Engineer: This site on the ubiquitin-like protein ATG12B from Streptophyta mixes aromatic and aliphatic side chains with charges, amides and exposed backbone. How does an antibody Fv cover the greasy parts while satisfying the polar groups around them?

The target sequence is: MATESPNSVQKIVVHLRATGGAPILKQSKFKVSGSDKFANVIDFLRRQLHSDSLFVYVNSAFSPNPDESVIDLYNNFGFDGKLVVNYACSMAWG

The starting Fv is: VH: EVQLVESGGGLVQPGGSLRLSCAASGFTINKYDMHWVRQAPGKGLEWVASIYAYYEYTSYADSVKGRFTISADTSKNTAYLQMNSLRAEDTAVYYCARDTGTALDYWGQGTLVTVSS VL: DIQMTQSPSSLSASVGDRVTITCRASQSIKNILAWYQQKPGKAPKLLIYSASSLQSGVPSRFSGSRSGTDFTLTISSLQPEDFATYYCQQHYRSPYTFGQGTKVEIK

A model of the two together, with the target as the first chain:
Amino acid sequence: MATESPNSVQKIVVHLRATGGAPILKQSKFKVSGSDKFANVIDFLRRQLHSDSLFVYVNSAFSPNPDESVIDLYNNFGFDGKLVVNYACSMAWG
Amino acid sequence: EVQLVESGGGLVQPGGSLRLSCAASGFTINKYDMHWVRQAPGKGLEWVASIYAYYEYTSYADSVKGRFTISADTSKNTAYLQMNSLRAEDTAVYYCARDTGTALDYWGQGTLVTVSS
Amino acid sequence: DIQMTQSPSSLSASVGDRVTITCRASQSIKNILAWYQQKPGKAPKLLIYSASSLQSGVPSRFSGSRSGTDFTLTISSLQPEDFATYYCQQHYRSPYTFGQGTKVEIK
Repeated sequence: MATESPNSVQKIVVHLRATGGAPILKQSKFKVSGSDKFANVIDFLRRQLHSDSLFVYVNSAFSPNPDESVIDLYNNFGFDGKLVVNYACSMAWG
Repeated sequence: EVQLVESGGGLVQPGGSLRLSCAASGFTINKYDMHWVRQAPGKGLEWVASIYAYYEYTSYADSVKGRFTISADTSKNTAYLQMNSLRAEDTAVYYCARDTGTALDYWGQGTLVTVSS
Repeated sequence: DIQMTQSPSSLSASVGDRVTITCRASQSIKNILAWYQQKPGKAPKLLIYSASSLQSGVPSRFSGSRSGTDFTLTISSLQPEDFATYYCQQHYRSPYTFGQGTKVEIK
């Protein structure tokens, strides 16, 4: 993995997608350092949405571990420099 | 001690441009949302724009969208408001403020922008 | 966009009076509402955040409450230094709109 030097930081475009009737943020795309933990994106979303109940997932149902790096998520689920992140503020589970 | 100091206000003709600065001390702007709020003479407060510098995540009031650009230089711990295509209705005192996530807890003293022919 | 309707636009009161100011949001903002005090020639000062939480250094005669989309700022016993203009602001969604303000004047 040639991009893991401490002085080389790949930026990943995160593209937010509101689901489950969640509010649509006016800016849905932004650049995140690949070295960031996914928890940082989750914390940003919580702050923007003012929601204690926040569910964040890639694909249709996979909720990433918050400690996973954004670059690792991009490598597994991303395409064309972009990682699509779905969010919902209310999800009824059982 | 948290401080915010605005500068760059002045007299400008309609259609002109001006850049405001908000120099921060006592905290790192990279970790907070920063806002511009304006107040026309004798009028109430109007929110203008905000930025989360770390993601360059910005928001604008409709009245300024396309004309104003909020930005930050984290190496100078300073936020900026680039104001283009200025109109008479942009005449106001411009405040910068720090966002705690639920409110604006520290404000600068403001800088006056006057747009007049 | 969320509109904040603040009332009254002005009021006259005496030292020692109980003063209430209201704001109504055009849609739910949960409790994400702030109250500010502004004196002439000065920047606004945060009084209340999250509808009812008192900012550090603010006197306990100030309090805030919420009922649905209706929010109230109360000054339990008005002091001479409280004659000012008061603003609410929703901080729930951009654009983060303010109420029109309430000027509290000496009677």

Analyst: In the starting model, VH Tyr52, Tyr55 and Tyr57 gather around target Phe44, the latter two also reaching Phe30, while VH Tyr54 hydrogen bonds to target Asp36. VL surrounds target His50. Numbering runs sequentially along each chain, without an antibody scheme. All the structures and binding outcomes here are computed predictions, and none is a measurement.

Engineer: What happens with VH Y57G, in CDR-H2?

Analyst: Computed binding goes down sharply. VH Tyr57 lies against target Gln27, Phe30 and Phe44 and hydrogen bonds to the Gln27 backbone. With glycine, the model finds no reliable placement for the Fv, which suggests that this side chain helps anchor it.

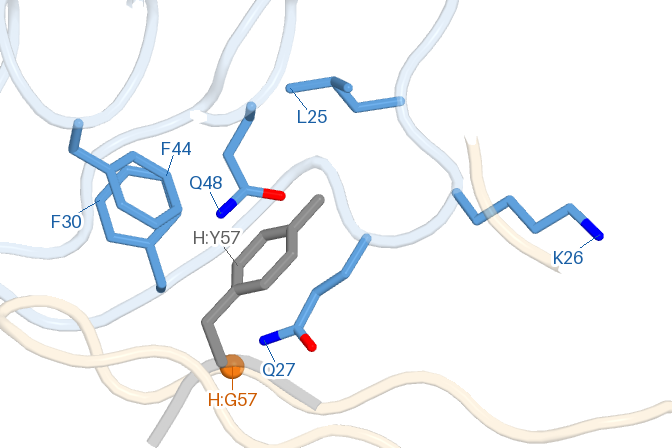
VH Y57G laid onto the earlier pose near target Gln27, Phe30 and Phe44, with the old side chain gray, the new residue orange and target residues blue. These views use one predicted model apiece and draw its polar contacts as dashes; the text follows the consensus of the predictions, so the two can differ.

Engineer: And VL R93L, in CDR-L3?

Analyst: That is a predicted gain, and it becomes the baseline. VL Arg93 touches target Pro23 and Leu49 and hydrogen bonds to the Leu49 backbone; leucine keeps only Pro23. Elsewhere, VH Tyr55 gains hydrogen bonds to target Asp36 and the Val41 backbone, while VH Thr58 loses its bond to Gln27. A nonpolar side chain may suit the proline better, though the benefit could also lie in those distant adjustments.

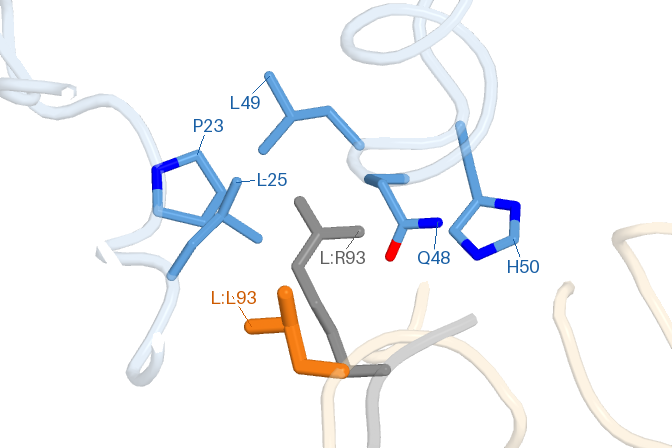
VL R93L beside target Pro23, Leu49 and His50.

Engineer: How does VH Y57L fare on that baseline?

Analyst: It is predicted to be very damaging. Leucine still meets target Gln27, Phe30 and Phe44, but the hydrogen bond to the Gln27 backbone disappears, and a new one from VH Tyr54 to target Asn40 does not compensate. Hydrophobic contact alone seems insufficient here.

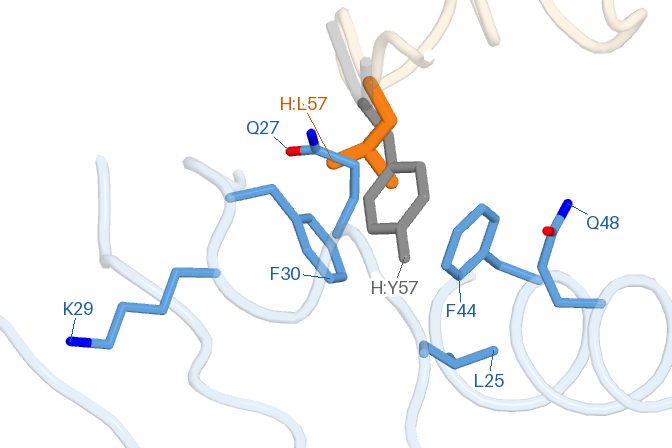
VH Y57L among target Gln27, Phe30 and Phe44.

Engineer: What about VH Y52G, in the same loop?

Analyst: Predicted affinity is far lower. In the baseline VH Tyr52 rests against target Phe44, and without it the Fv has no dependable pose. The ring may both cover Phe44 and brace CDR-H2, a loop that glycine would make more flexible.

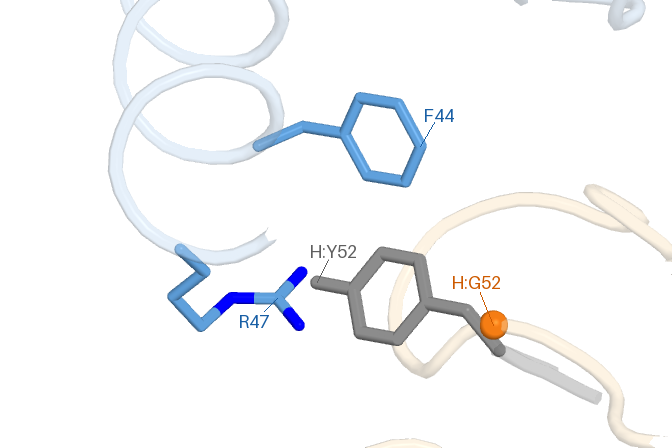
VH Y52G next to target Phe44 and Arg47.

Engineer: What does VH Y55V do?

Analyst: It is predicted to diminish binding. VH Tyr55 contacts target Phe30, Val32, Val41 and Phe44, with hydrogen bonds to Asp36 and the Val41 backbone. Valine retains Phe30, Val32 and Phe44 but loses Val41 and the polar links, although VH Tyr54 picks up contact with target Asn40. Valine probably supplies the nonpolar character without the reach.

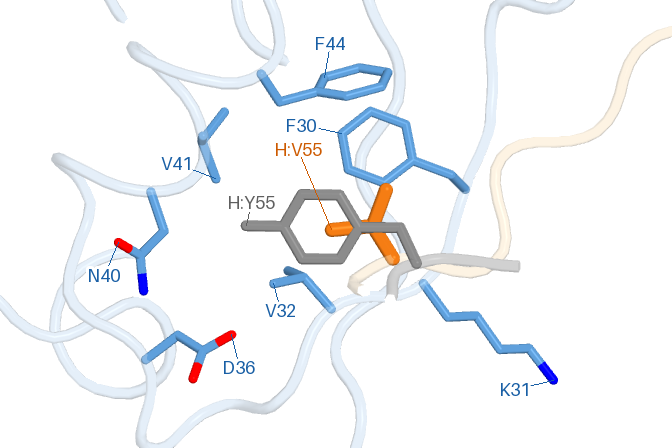
VH Y55V with target Phe30, Val32, Asp36, Val41 and Phe44.

Engineer: And VH Y55A?

Analyst: The predicted loss is large. Where tyrosine spans the target's hydrophobic patch and valine still holds part of it, alanine leaves the placement of the Fv uncertain. A methyl group is presumably too little to cover target Phe30 and Phe44.

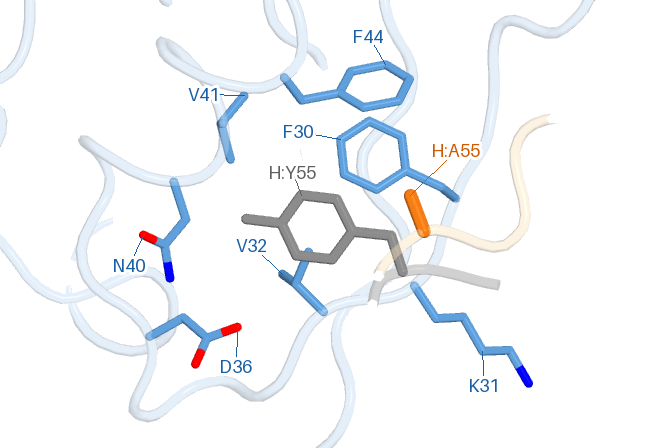
VH Y55A facing target Phe30, Val32 and Phe44.

Engineer: Where does VL H91V, in CDR-L3, lead?

Analyst: Computed binding goes up, so Val91 joins Leu93 in the baseline VL. Both histidine and valine hydrogen bond to target His50 through their own backbone, so the local contact does not explain the gain. The new contacts are in VH: Lys31 and Tyr54 hydrogen bond to target Asn40, and Tyr57 reaches Gln48. The effect may be indirect, through how the loops settle.

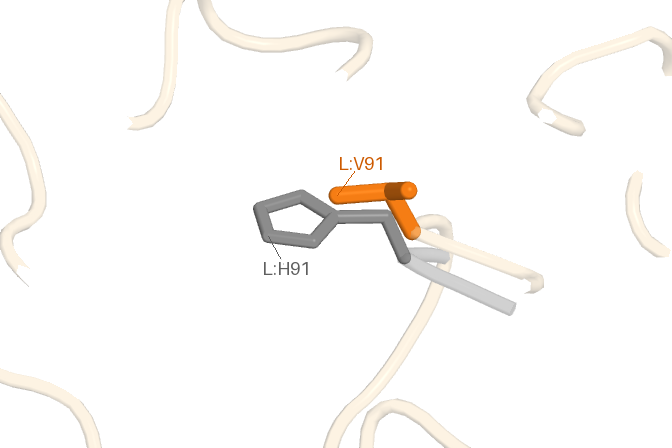
VL H91V, with no target residue close enough to be drawn.

Engineer: How about VH Y57W?

Analyst: Predicted affinity falls steeply. Tryptophan keeps target Gln27, Phe30 and Phe44 and adds Leu16 and Leu25, but gives up Gln48 and the hydrogen bond to the Gln27 backbone. VH Thr58 regains its bond to Gln27, while VH Lys31 and Tyr54 lose theirs to target Asn40, and VH Tyr55 its bond to Asp36. Taken with glycine and leucine, this suggests that the position needs tyrosine's particular shape and hydroxyl.

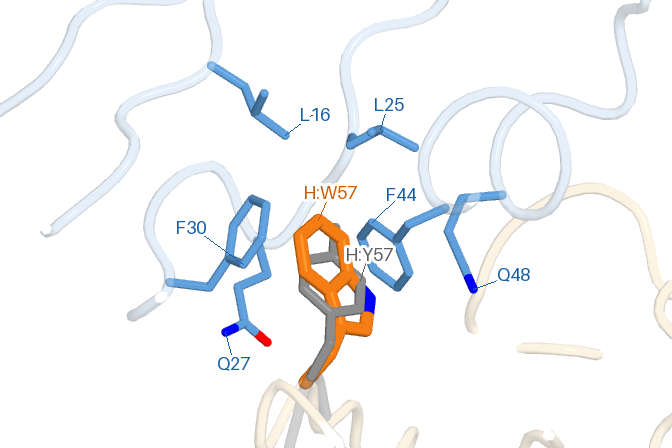
VH Y57W amid target Leu16, Leu25, Gln27, Phe30 and Phe44.

Engineer: What comes of VL K30Y, in CDR-L1?

Analyst: It is predicted to diminish binding greatly. VL Lys30 hydrogen bonds to the backbone of target His50, whereas tyrosine only grazes Gly21. The neighboring network changes too: VH Asp33 loses its salt bridge to target Arg47, and VH Asp99 and Gly101 lose backbone hydrogen bonds to Arg47 and His50, respectively. New links from VH Lys31 to Arg47 and VH Asp99 to His50 do not make up for this. Lysine's flexible, amine-tipped chain likely reaches backbone that a rigid ring cannot.

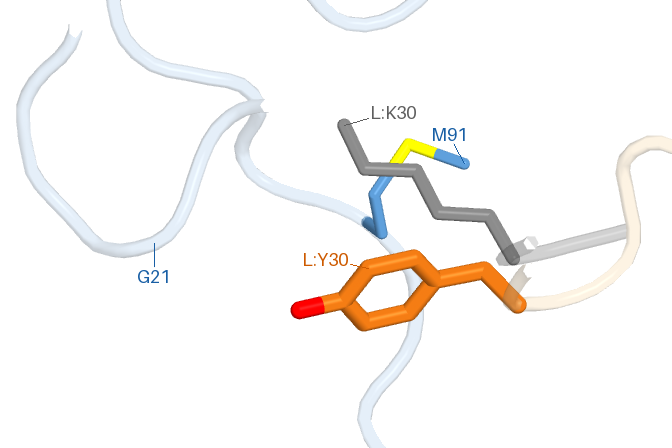
VL K30Y, with the old binder laid onto the new pose, near target Gly21 and Met91.

Engineer: And VH T58S, in CDR-H2?

Analyst: It is predicted to be tolerated, with essentially no change, and the baseline keeps threonine. Either residue only brushes target Gln27, so the methyl group that distinguishes them appears to contribute little.

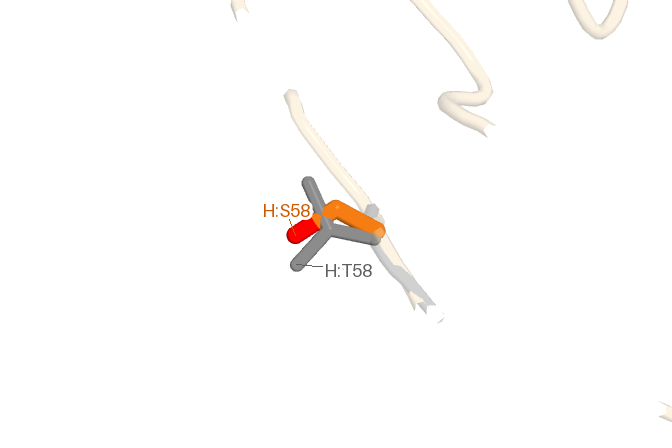
VH T58S, with no target residue near enough to appear.

Engineer: What is the outcome for VH Y52W?

Analyst: Computed binding goes down. Tryptophan contacts target Phe44 and Arg47, just as tyrosine does in this baseline. Elsewhere, VH Glu56 gains salt bridges to target Lys11 and Lys31, and VH Tyr55 pairs its backbone with that of target Lys31. However, the hydrogen bonds from VH Lys31 and Tyr54 to target Asn40, and from VH Tyr55 to Asp36, go. The larger ring may shift the loop, though these exchanges do not clearly account for the loss.

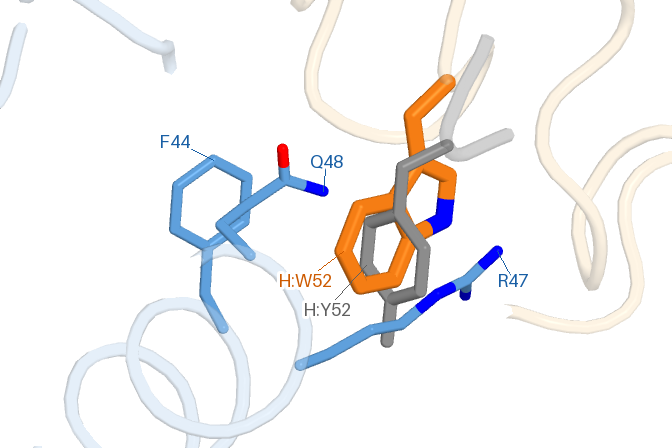
VH Y52W against target Phe44, Arg47 and Gln48.

Engineer: What about VH K31E, in CDR-H1?

Analyst: That mutation is predicted to be damaging. VH Lys31 hydrogen bonds to target Asn40, and glutamate makes no lasting contact. VH Tyr54 and Tyr55 also lose hold of Asn40, and Tyr55 loses its bond to the target Val41 backbone. Glutamate cannot donate a hydrogen bond as lysine does, and its charge may be unwelcome on the side of the site that carries target Asp36.

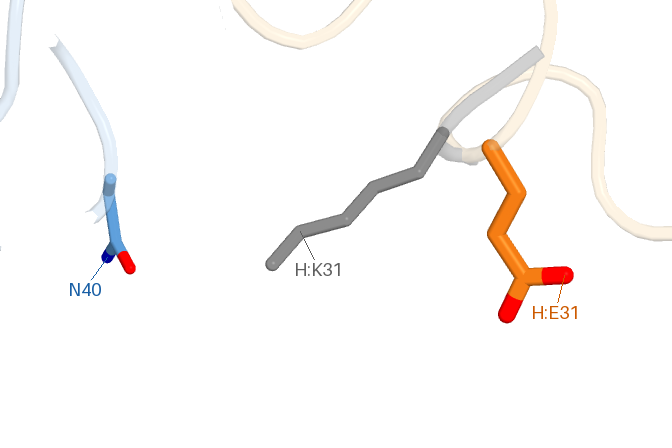
VH K31E near target Asn40.

Engineer: How does VH Y52F compare with the baseline?

Analyst: Predicted affinity is lower. Phenylalanine keeps target Phe44 but loses Arg47, and VH Lys31, Tyr54 and Tyr55 all lose contacts with target Asn40. No hydrogen bond to the target appears for the Tyr52 hydroxyl, so its role is uncertain. Across glycine, tryptophan and phenylalanine, an aromatic ring seems to preserve the pose, with tyrosine the best fit.

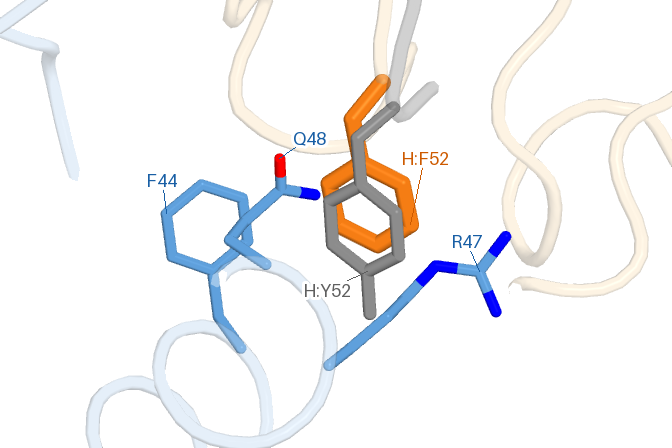
VH Y52F alongside target Phe44, Arg47 and Gln48.

Engineer: What does VH D33R, in CDR-H1, bring?

Analyst: A large predicted loss. VH Asp33 forms a salt bridge with target Arg47 and a hydrogen bond with Gln48. Arginine keeps only the Gln48 bond, and the pose shifts, costing VH Lys31 its bond to target Asn40 and VH Tyr54 and Tyr55 contacts with Asp36. A long, positive side chain beside Arg47 plausibly brings both repulsion and crowding.

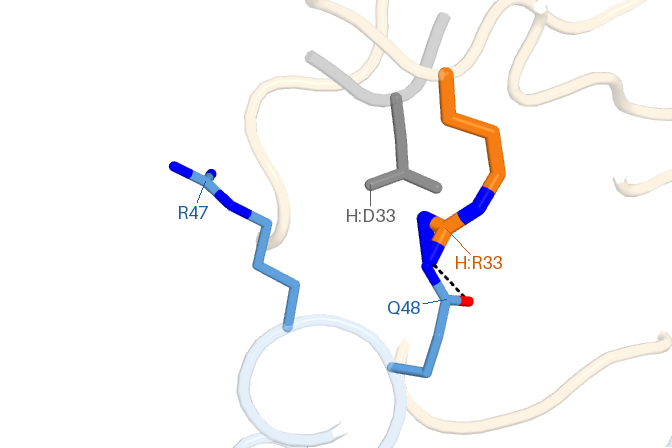
VH D33R by target Arg47 and Gln48.

Engineer: And VH Y55M?

Analyst: Computed binding drops. Like valine, methionine retains target Phe30, Val32 and Phe44, but it lacks tyrosine's contacts with Asn40, Val41 and Asp36. VH Tyr57 trades its bond to the target Gln27 backbone for one to Lys26 and picks up Leu25. VH Asp33 loses target Gln48, and VL Asp1 its salt bridge to Lys26. A flexible chain apparently cannot replace the broad, polar-tipped ring, even when it is fairly long.

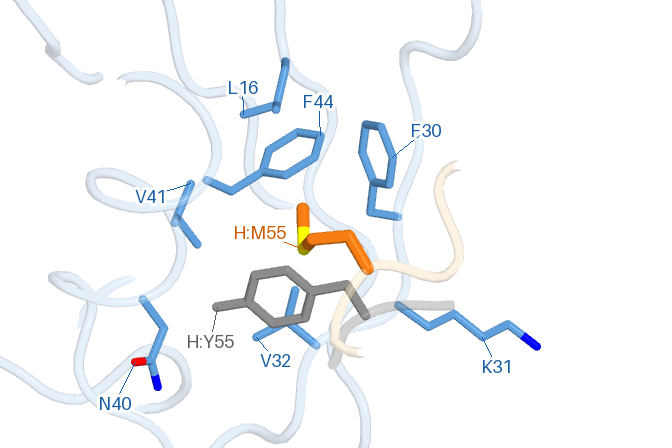
VH Y55M with target Phe30, Val32, Asn40, Val41 and Phe44.

Engineer: What happens with VH D33Q?

Analyst: It is predicted to boost binding, and is carried forward. Glutamine keeps the hydrogen bond to target Gln48 without the Arg47 salt bridge, so that bridge looks dispensable, and the trouble with arginine more likely lies in its own charge or size. VH Glu56 gains a salt bridge to target Lys31, and VH Tyr55 a backbone pairing with it, while the bonds from VH Lys31 and Tyr54 to target Asn40, and VH Tyr55 to Asp36, are lost. A similar exchange accompanies the predicted loss for VH Y52W, so it cannot alone explain this gain. A neutral amide may simply cost less to bury than a carboxylate.

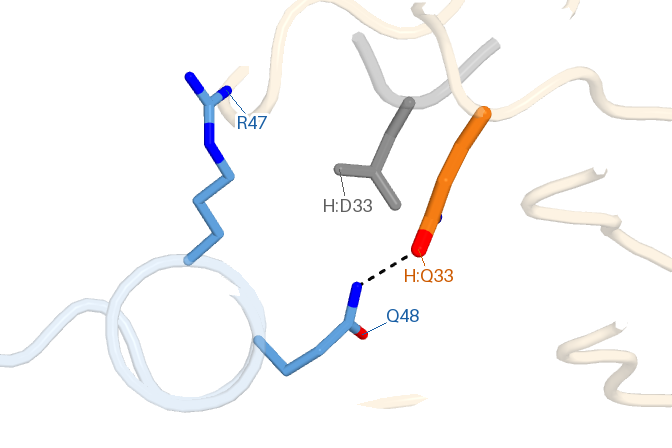
VH D33Q beside target Arg47 and Gln48.

Engineer: Which design is best overall, then?

Analyst: The one with VH D33Q and VL H91V+R93L. Its predicted binding is far better than the starting design's, and its interface is modelled with confidence.

Its sequence is: VH: EVQLVESGGGLVQPGGSLRLSCAASGFTINKYQMHWVRQAPGKGLEWVASIYAYYEYTSYADSVKGRFTISADTSKNTAYLQMNSLRAEDTAVYYCARDTGTALDYWGQGTLVTVSS VL: DIQMTQSPSSLSASVGDRVTITCRASQSIKNILAWYQQKPGKAPKLLIYSASSLQSGVPSRFSGSRSGTDFTLTISSLQPEDFATYYCQQVYLSPYTFGQGTKVEIK

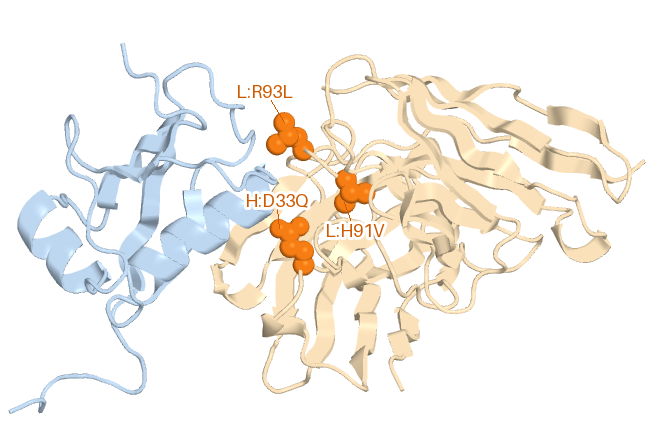
The whole final complex, with the target pale blue, the binder pale orange and the side chains that differ from the start as orange spheres.

Engineer: So what does this target want from a binder?

Analyst: The predictions favor tyrosines at VH 52, 55 and 57, covering target Phe44 and Phe30, with Tyr57 also bonding to the Gln27 backbone. Around that core they favor a neutral amide at VH 33 facing target Gln48, lysine at VL 30 reaching the backbone around target His50, and aliphatic residues at VL 91 and 93, whose benefit may be indirect. The final model also pairs acidic binder residues with target Lys11, Lys26 and Lys31, though no mutation tests those pairings directly. VH 58 accepts serine or threonine. The predictions argue against shrinking, enlarging or dehydroxylating the core tyrosines in the ways tried, and against arginine at VH 33, glutamate at VH 31 or tyrosine at VL 30.